Edits to an antibody Fv against a bacterial Rieske protein

The target was a bacterial Rieske 2Fe-2S domain-containing protein.

Target sequence: MPEEYIEVCPTEEIPDGERAVFGILNRWVAIFNVGGQYYAIEDMCTHDGNILTEDRDGNPIPLQDETVIQCPRHGACFDITTGKFLSGPAGTVDVPFFGVRVQDNMIEVTLKPLNK

Starting heavy (HC) and light (LC) chains, each numbered sequentially: VH: EVQLVQSGAEVKKPGSSVKVSCKASGYKFSSYYISWVRQAPGQGLEWMGEIYAGVNDIYYAQKFQGRVTITADESTSTAYMELSSLRSEDTAVYYCARIRVLPPRYFDYWGQGTLVTVSS VL: NFMLTQPHSVSESPGKTVTISCTRSSGSFGSLNFQWYQQRPGSAPTTVIYRNNERPSGVPDRFSGSIDSSSNSASLTISGLKTEDEADYYCQSVDRSLFAIVFGGGTKLTVL

In silico complex, binder last:
Amino acid sequence: MPEEYIEVCPTEEIPDGERAVFGILNRWVAIFNVGGQYYAIEDMCTHDGNILTEDRDGNPIPLQDETVIQCPRHGACFDITTGKFLSGPAGTVDVPFFGVRVQDNMIEVTLKPLNK
Amino acid sequence: EVQLVQSGAEVKKPGSSVKVSCKASGYKFSSYYISWVRQAPGQGLEWMGEIYAGVNDIYYAQKFQGRVTITADESTSTAYMELSSLRSEDTAVYYCARIRVLPPRYFDYWGQGTLVTVSS
Amino acid sequence: NFMLTQPHSVSESPGKTVTISCTRSSGSFGSLNFQWYQQRPGSAPTTVIYRNNERPSGVPDRFSGSIDSSSNSASLTISGLKTEDEADYYCQSVDRSLFAIVFGGGTKLTVL
Repeated sequence: MPEEYIEVCPTEEIPDGERAVFGILNRWVAIFNVGGQYYAIEDMCTHDGNILTEDRDGNPIPLQDETVIQCPRHGACFDITTGKFLSGPAGTVDVPFFGVRVQDNMIEVTLKPLNK
Repeated sequence: EVQLVQSGAEVKKPGSSVKVSCKASGYKFSSYYISWVRQAPGQGLEWMGEIYAGVNDIYYAQKFQGRVTITADESTSTAYMELSSLRSEDTAVYYCARIRVLPPRYFDYWGQGTLVTVSS
Repeated sequence: NFMLTQPHSVSESPGKTVTISCTRSSGSFGSLNFQWYQQRPGSAPTTVIYRNNERPSGVPDRFSGSIDSSSNSASLTISGLKTEDEADYYCQSVDRSLFAIVFGGGTKLTVL
């Protein structure tokens, strides 16, 4: 069941360079549009379990070099195109990385992590 | 035009159950959450739980866990809320409301409300 | 769950400005993300502010929202008050750890 693709939104809802965050199937999922390609990760810093994609005021965290997000609290860095942990505090691991596809202008995700 | 139309008012005895319906129209039912929010007379809004019918994703407020059952029927585009073991303090207007899956997440359409009166 | 605390009532004269506060209890998980709803007597609520400071289509720009991270709070501001603004106002946020929606206790606005 979680490995099935779930319709989320039309492609128009996440323009190039933008993201959207969804609470679905007991996960908070961030979907990024990077140059017309969509990537989905769990919106959770694996160091402390808090929000990865927004600062304390709810402002989106800008991507570094178009693909890297830095956790706003302790500086853990992740590649949003793979979910890989790049640098940061000891004990930090990769974030769950989900499959994304486009079908008939609808963005769809599967919530079985591809990187586990 | 998006509409949420709820079943009519009910009078119930303590210890019984009530099932309120919320028929949706004007949008793709399986692409939105339907939440249930109640309001006792003179009181504030209280979230009870929600369902995403597309994959049967259901959440309950802790206060109602074990007493509330939220379901949906995609073929009729209807959501249901059943509250069991009714008490007089369950007397309230019960609303269904649509919440977007995509941001921004807020209740963009509300049903008209269903008064449930629990009297001994 | 965290709690959202609002004043029970506020009042102000037509043409003036009122601010309604909403304070989130300490230790909350997640960023500040607040919605505001207006409820007139006998009616279902309607959204006036989402994502802290954004207005749905059709909501006049005299409704505005703000947040203050140092006090863990949000505010709804209504300028140029009209008698039709007399209503109950609720703030709302999400407890991400519980996937739960949380409402404030509500504020009755009286326009004198």

All structures and binding effects here were computed, and none was measured.

Design 1 made the edit LC Arg96Phe in CDR-L3. The arginine had lain against target Trp28 and Ile51, hydrogen-bonded to Trp28 through its own backbone, and held target Asp43 by a salt bridge and a bond to that residue's backbone. Computed binding went down sharply, and the starting design remained the incumbent. No reliable complex emerged, plausibly because a phenyl ring cannot pair with a carboxylate.

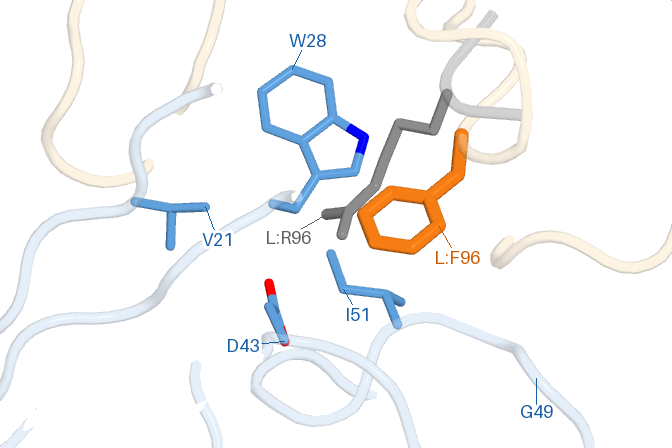
LC Arg96Phe, with the old side chain gray, the new one orange, and target Val21, Trp28, Asp43 and Ile51 blue. In every panel, a dashed line is a polar contact in that particular model; the text counts only contacts that most of the models share.

Design 2 carried HC Tyr59Phe, at a CDR-H2 tyrosine that hydrogen-bonded to the backbone of target Leu25 and Asn26. Computed binding fell far below the incumbent's. The binder could not be placed with confidence, and since only a hydroxyl had been removed, those bonds probably anchored it to this target loop.

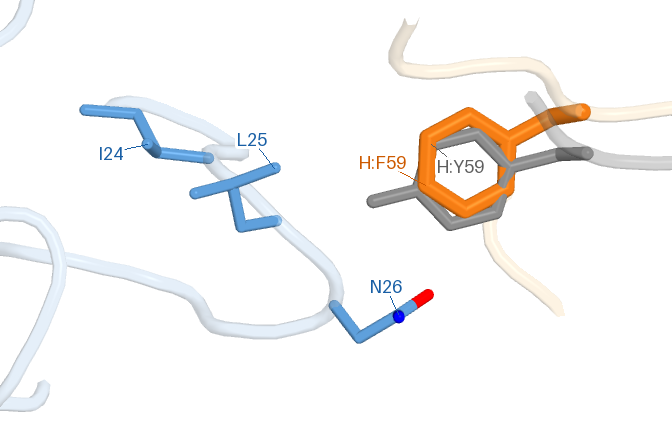
HC Tyr59Phe beside target Ile24, Leu25 and Asn26.

Design 3 combined HC Tyr59Phe/Leu102Val/Arg105Lys with LC Leu32Val. HC Tyr59 had bonded to the same loop, HC Leu102 had rested on target Cys9, Glu13 and Phe22, and HC Arg105 had no steady partner. LC Leu32 had shared a backbone hydrogen bond with target Arg56. Again computed binding went down steeply, with no dependable pose. The missing hydroxyl could have sufficed, so the other edits could not be judged.

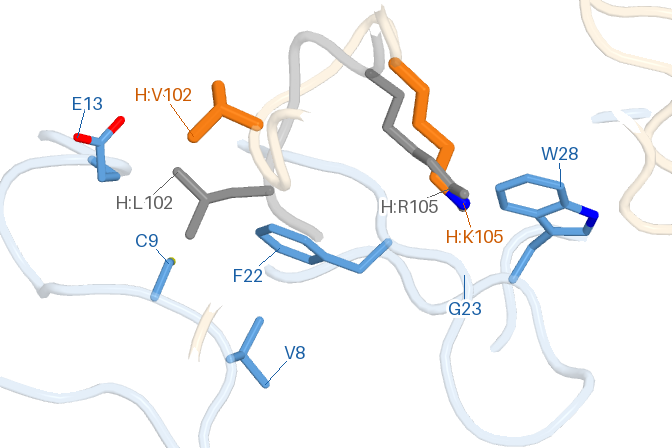
HC Leu102Val/Arg105Lys near target Cys9, Glu13, Phe22, Gly23 and Trp28.

Design 4 introduced LC Ser28Asp, at a CDR-L1 serine with no lasting target contact. Computed binding went up, and this became the incumbent. The aspartate formed a salt bridge with target Arg73, the likely source of the gain. Nearby, LC Ser31 traded its hydrogen bond to target Glu54 for one to the backbone of target Asp55, and LC Asn52 bonded to the backbone of target Asp57.

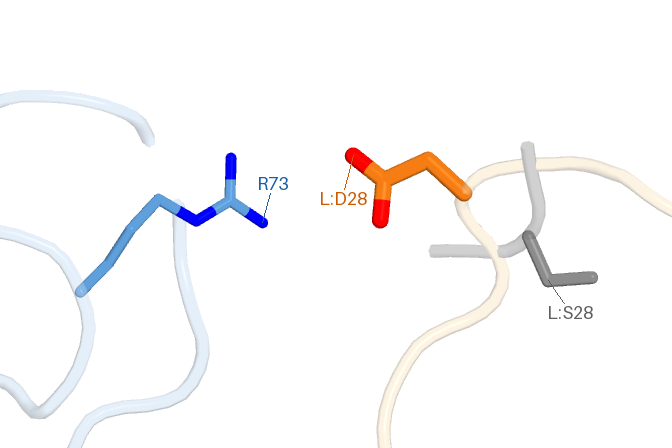
LC Ser28Asp with target Arg73.

Design 5 applied HC Tyr59Phe to the new incumbent, removing the hydroxyl that bonded to the backbone of target Leu25 and Asn26. A large drop in computed binding followed. The pose was uncertain, suggesting that the added salt bridge could not stand in for this anchor.

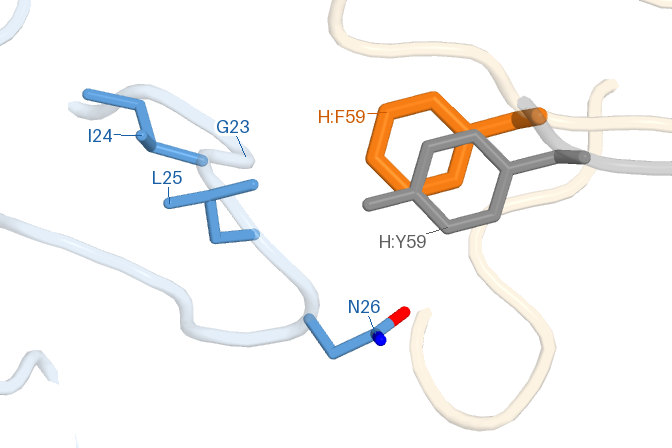
HC Tyr59Phe alongside target Gly23, Ile24, Leu25 and Asn26.

Design 6 made LC Phe99Ile, replacing a CDR-L3 ring nestled against target Gly23, Asn26, Arg27 and Trp28. Computed binding went down by a wide margin. There was no trustworthy structure to inspect, but a smaller, branched side chain probably could not cover this turn as the flat ring had.

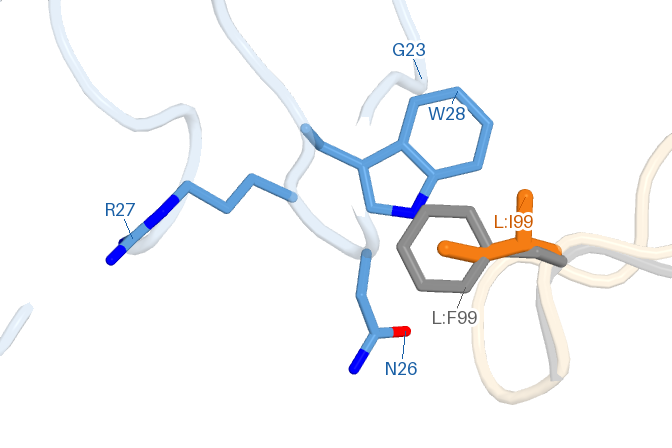
LC Phe99Ile among target Gly23, Asn26, Arg27 and Trp28.

Design 7 joined HC Tyr33Glu/Tyr52Phe with LC Gly30Asn/Arg96Ser. HC Tyr33 had bonded to the backbone of target Gly23, and HC Tyr52 to that of target Glu7 while touching target Ile24. LC Gly30 had grazed target Arg56, and LC Arg96 had engaged target Trp28, Asp43 and Ile51. Computed binding dropped heavily, and no convincing pose was found. Losing the arginine and adding a carboxylate against an acidic target were both plausible causes, though neither was isolated.

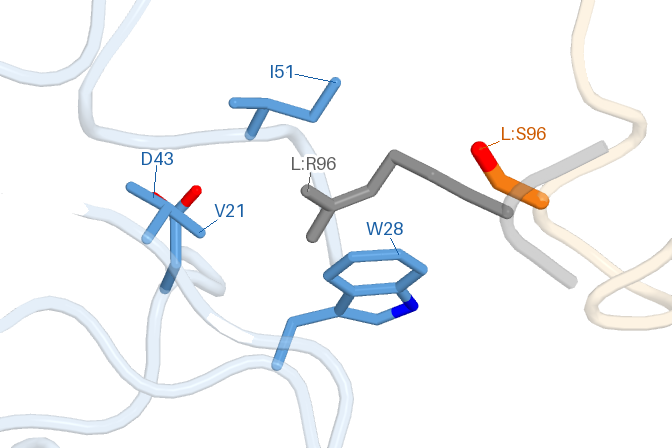
LC Arg96Ser laid onto the earlier pose, with target Val21, Trp28, Asp43 and Ile51.

Design 8 tested LC Arg96Lys, keeping a positive charge where arginine had met target Trp28, Ile51 and Asp43. Computed binding went down. Lysine preserved the packing and the backbone bond to Trp28 but did not engage Asp43, and LC Ser31 lost its bond to target Asp55. Holding Asp43 seemed to need the reach and geometry of the guanidinium group as well as its charge.

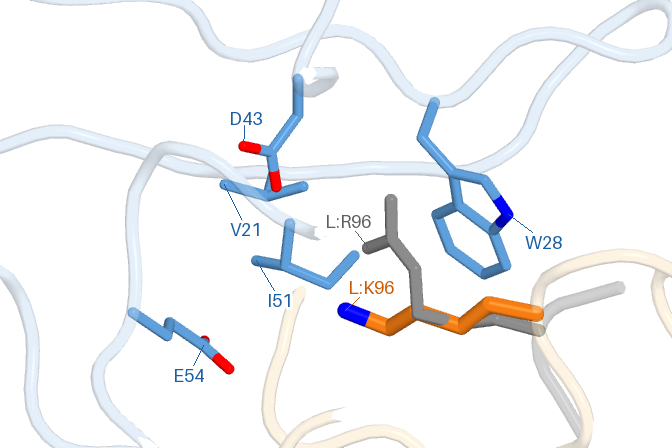
LC Arg96Lys near target Trp28, Asp43, Ile51 and Glu54.

Design 9 combined HC Tyr33Phe/Gly54Arg/Pro103Leu with LC Val94Ile. HC Tyr33 had bonded to the backbone of target Gly23, and HC Gly54 had no steady contact. HC Pro103, in CDR-H3, had leaned on target Ala20 and Val21, and LC Val94 on target Trp28. Computed binding went up strongly, making this the incumbent.

HC Leu103 made a backbone-to-backbone hydrogen bond with target Val21 and lay against Val21 and Trp28. HC Arg54 reached target Glu7, LC Ile94 stayed on target Trp28, and HC Phe33 only brushed target Gly23 and Ile24. Elsewhere, HC Val101 met target Ile24, HC Arg105 bonded to the backbone of target Gly23, and LC Ser31 regained target Glu54, while LC Arg96 lost its bond to the backbone of target Asp43. Leucine has the backbone NH that proline lacks, so pairing with the target strand may have driven the gain, but no edit could be credited alone.

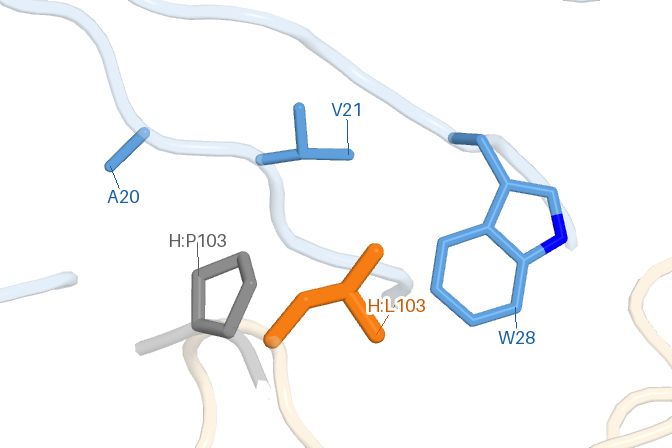
HC Pro103Leu beside target Ala20, Val21 and Trp28.

Design 10 made LC Leu32Asn/Ala100Ser. The leucine had shared a backbone bond with target Arg56, while the alanine had no regular contact. Computed binding held about level, and the edits were not kept. LC Asn32 also bonded to the Arg56 backbone, LC Ser100 found no partner, and HC Arg105 let go of target Gly23. The leucine side chain apparently mattered little.

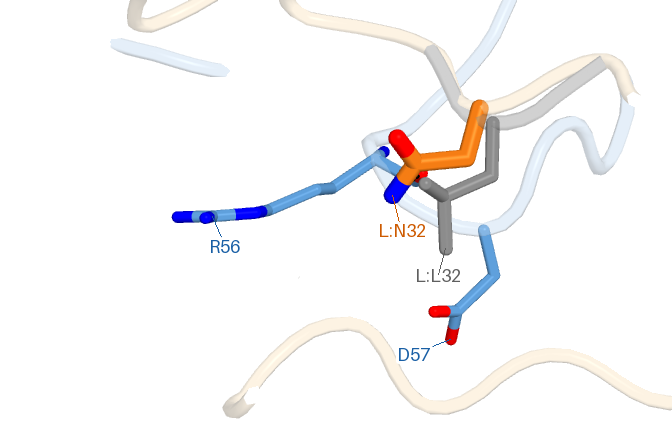
LC Leu32Asn with target Arg56 and Asp57.

Design 11 carried HC Lys28Thr/Tyr52Phe. The lysine had formed a salt bridge with target Glu7, and the tyrosine had bonded to the Glu7 backbone and touched target Ile24. With computed binding essentially unchanged, the incumbent stayed. Both polar links disappeared, though HC Phe52 remained on Ile24. HC Val55 reached target Leu111, HC Val101 gained a backbone bond with target Gly23, and HC Leu102 exchanged target Ala20 for Phe22. Either the lost links were worth little or these adjustments offset them.

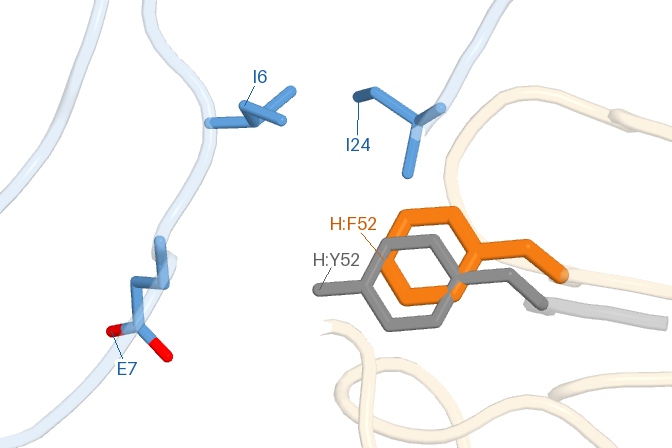
HC Tyr52Phe near target Ile6, Glu7 and Ile24.

Design 12 isolated HC Tyr52Phe, at the ring that touched target Ile24 and bonded to the backbone of target Glu7. Computed binding stayed about the same, and the edit was not retained. The phenylalanine lay against target Ile6 and Ile24, suggesting that nonpolar packing was enough here.

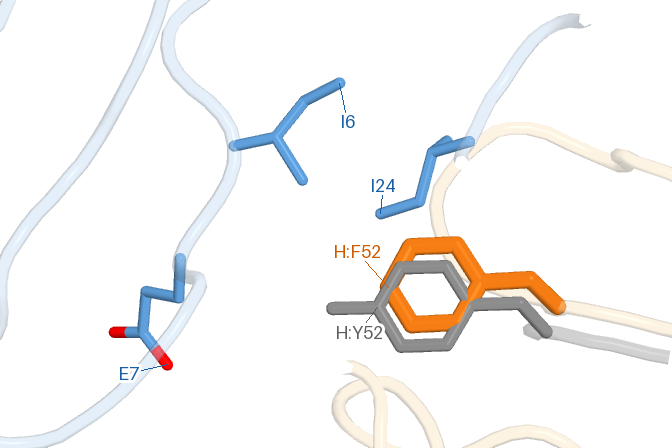
HC Tyr52Phe with target Ile6, Glu7 and Ile24.

Design 13 paired HC Arg105Lys with LC Ile94Leu. The arginine had bonded to the backbone of target Gly23, and the isoleucine had rested on target Trp28. Computed binding went up, and both edits entered the incumbent. LC Leu94 still touched Trp28, while HC Lys105 had no steady partner. The contacts did not explain the gain.

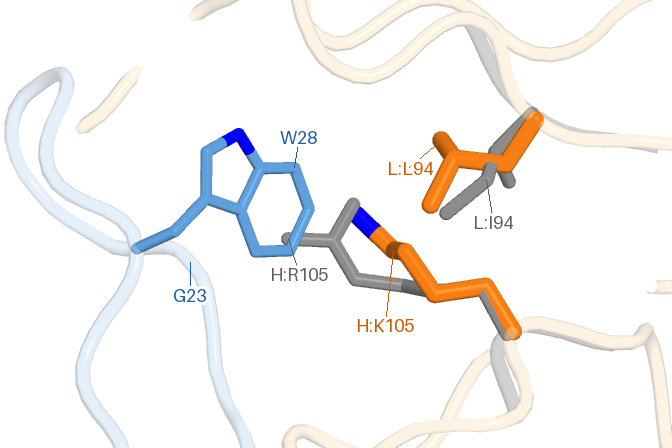
LC Ile94Leu and HC Arg105Lys with target Gly23 and Trp28.

Design 14 combined HC Asp57Pro with LC Arg96Leu. The aspartate had touched target Ile24 and Leu25 and bonded to the Leu25 backbone, and the arginine had held target Trp28, Ile51 and Asp43. Computed binding went down sharply. HC Pro57 made no stable contact, and LC Leu96 lay against target Trp28, Asn50 and Ile51 without the salt bridge. The binder shifted, taking HC Lys28 from target Glu7 to Glu12 and Glu13, and HC Tyr52 off its partners. Losing polar anchors on both chains probably let it slide.

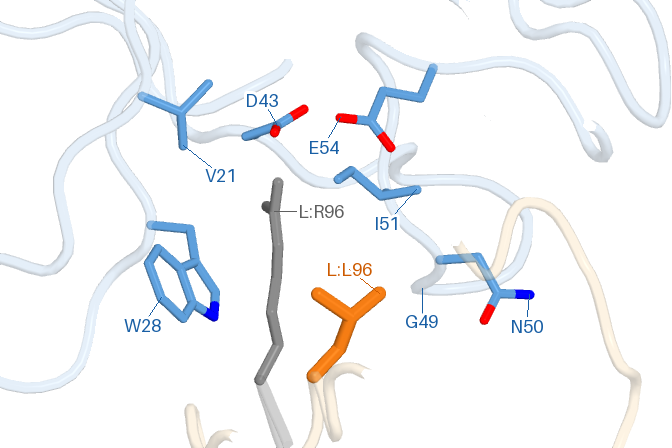
LC Arg96Leu among target Trp28, Asp43, Asn50 and Ile51.

Design 15 made HC Leu103Val and LC Arg96Ile. The leucine had paired with the backbone of target Val21 and touched target Trp28, and the arginine had bridged to target Asp43 while lying on Trp28 and Ile51. The fall in computed binding was large. In a displaced pose, HC Val103 paired with the backbone of target Arg19 and LC Ile96 with that of target Arg56, while HC Arg100 lost its salt bridge to target Glu13. The missing arginine was a likely cause, though the valine may have contributed.

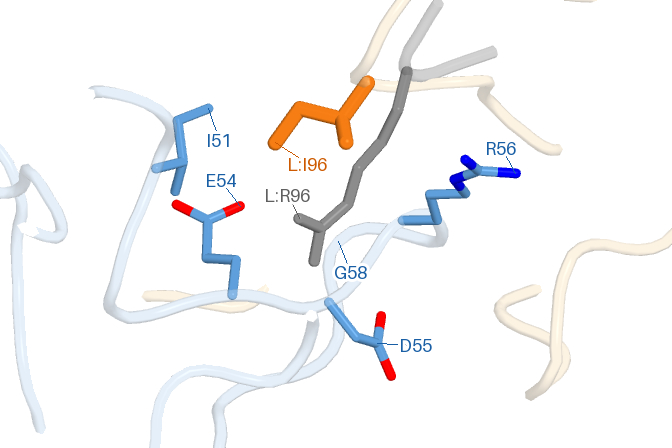
LC Arg96Ile with the earlier binder laid onto the new pose, near target Ile51, Glu54, Asp55 and Arg56.

Design 16 joined HC Phe33Thr with LC Arg96Val. The phenylalanine had skimmed target Gly23 and Ile24, and the arginine had contacted target Trp28, Ile51 and Asp43. Computed binding went down steeply. LC Val96 kept only the packing and backbone bond with Trp28, and HC Thr33 had no steady contact. HC Val101 also left target Ile24, and LC Ser31 came off target Arg56. The result again fitted a need for the Asp43 salt bridge, without separating the edits.

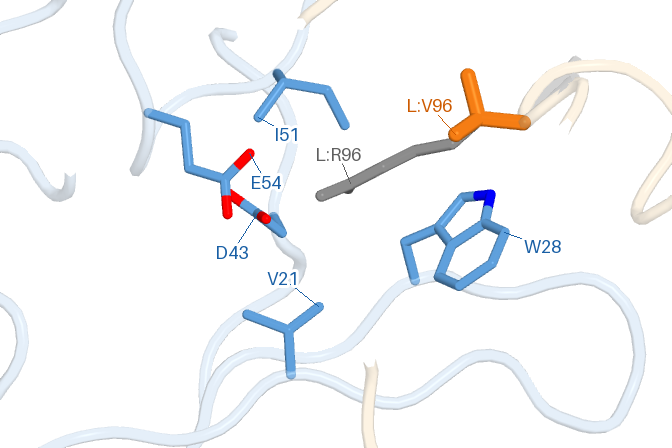
LC Arg96Val near target Val21, Trp28, Asp43 and Ile51.

Design 13 was the best overall, with predicted binding far above the start and a confidently modelled interface. It carried HC Tyr33Phe/Gly54Arg/Pro103Leu/Arg105Lys and LC Ser28Asp/Val94Leu.

Final sequences: VH: EVQLVQSGAEVKKPGSSVKVSCKASGYKFSSYFISWVRQAPGQGLEWMGEIYARVNDIYYAQKFQGRVTITADESTSTAYMELSSLRSEDTAVYYCARIRVLLPKYFDYWGQGTLVTVSS VL: NFMLTQPHSVSESPGKTVTISCTRSSGDFGSLNFQWYQQRPGSAPTTVIYRNNERPSGVPDRFSGSIDSSSNSASLTISGLKTEDEADYYCQSLDRSLFAIVFGGGTKLTVL

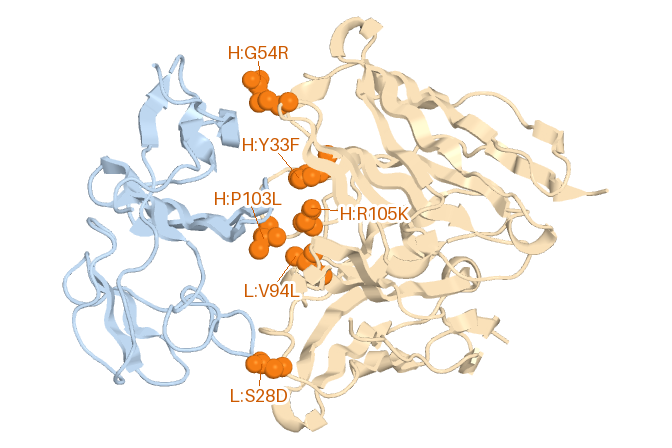
The final complex, with the target pale blue, the binder pale orange, and side chains that differ from the start as orange spheres.

The predictions favored a binder that gripped the target strand and turn from Val21 to Trp28. The clearest needs were arginine at LC 96 to reach target Asp43, tyrosine at HC 59 to bond to the loop backbone, and phenylalanine at LC 99 to cover the turn. Aspartate at LC 28, facing target Arg73, improved computed binding on its own. Leucine at HC 103 along target Val21, leucine at LC 94 on target Trp28, and arginine at HC 54, which ended in a salt bridge with target Glu7, were favored only as parts of combined edits. HC 28, HC 52 and LC 32 tolerated threonine, phenylalanine and asparagine, respectively. The predictions argued against replacing LC Arg96, even with lysine, removing the HC Tyr59 hydroxyl, or trading the LC Phe99 ring for isoleucine.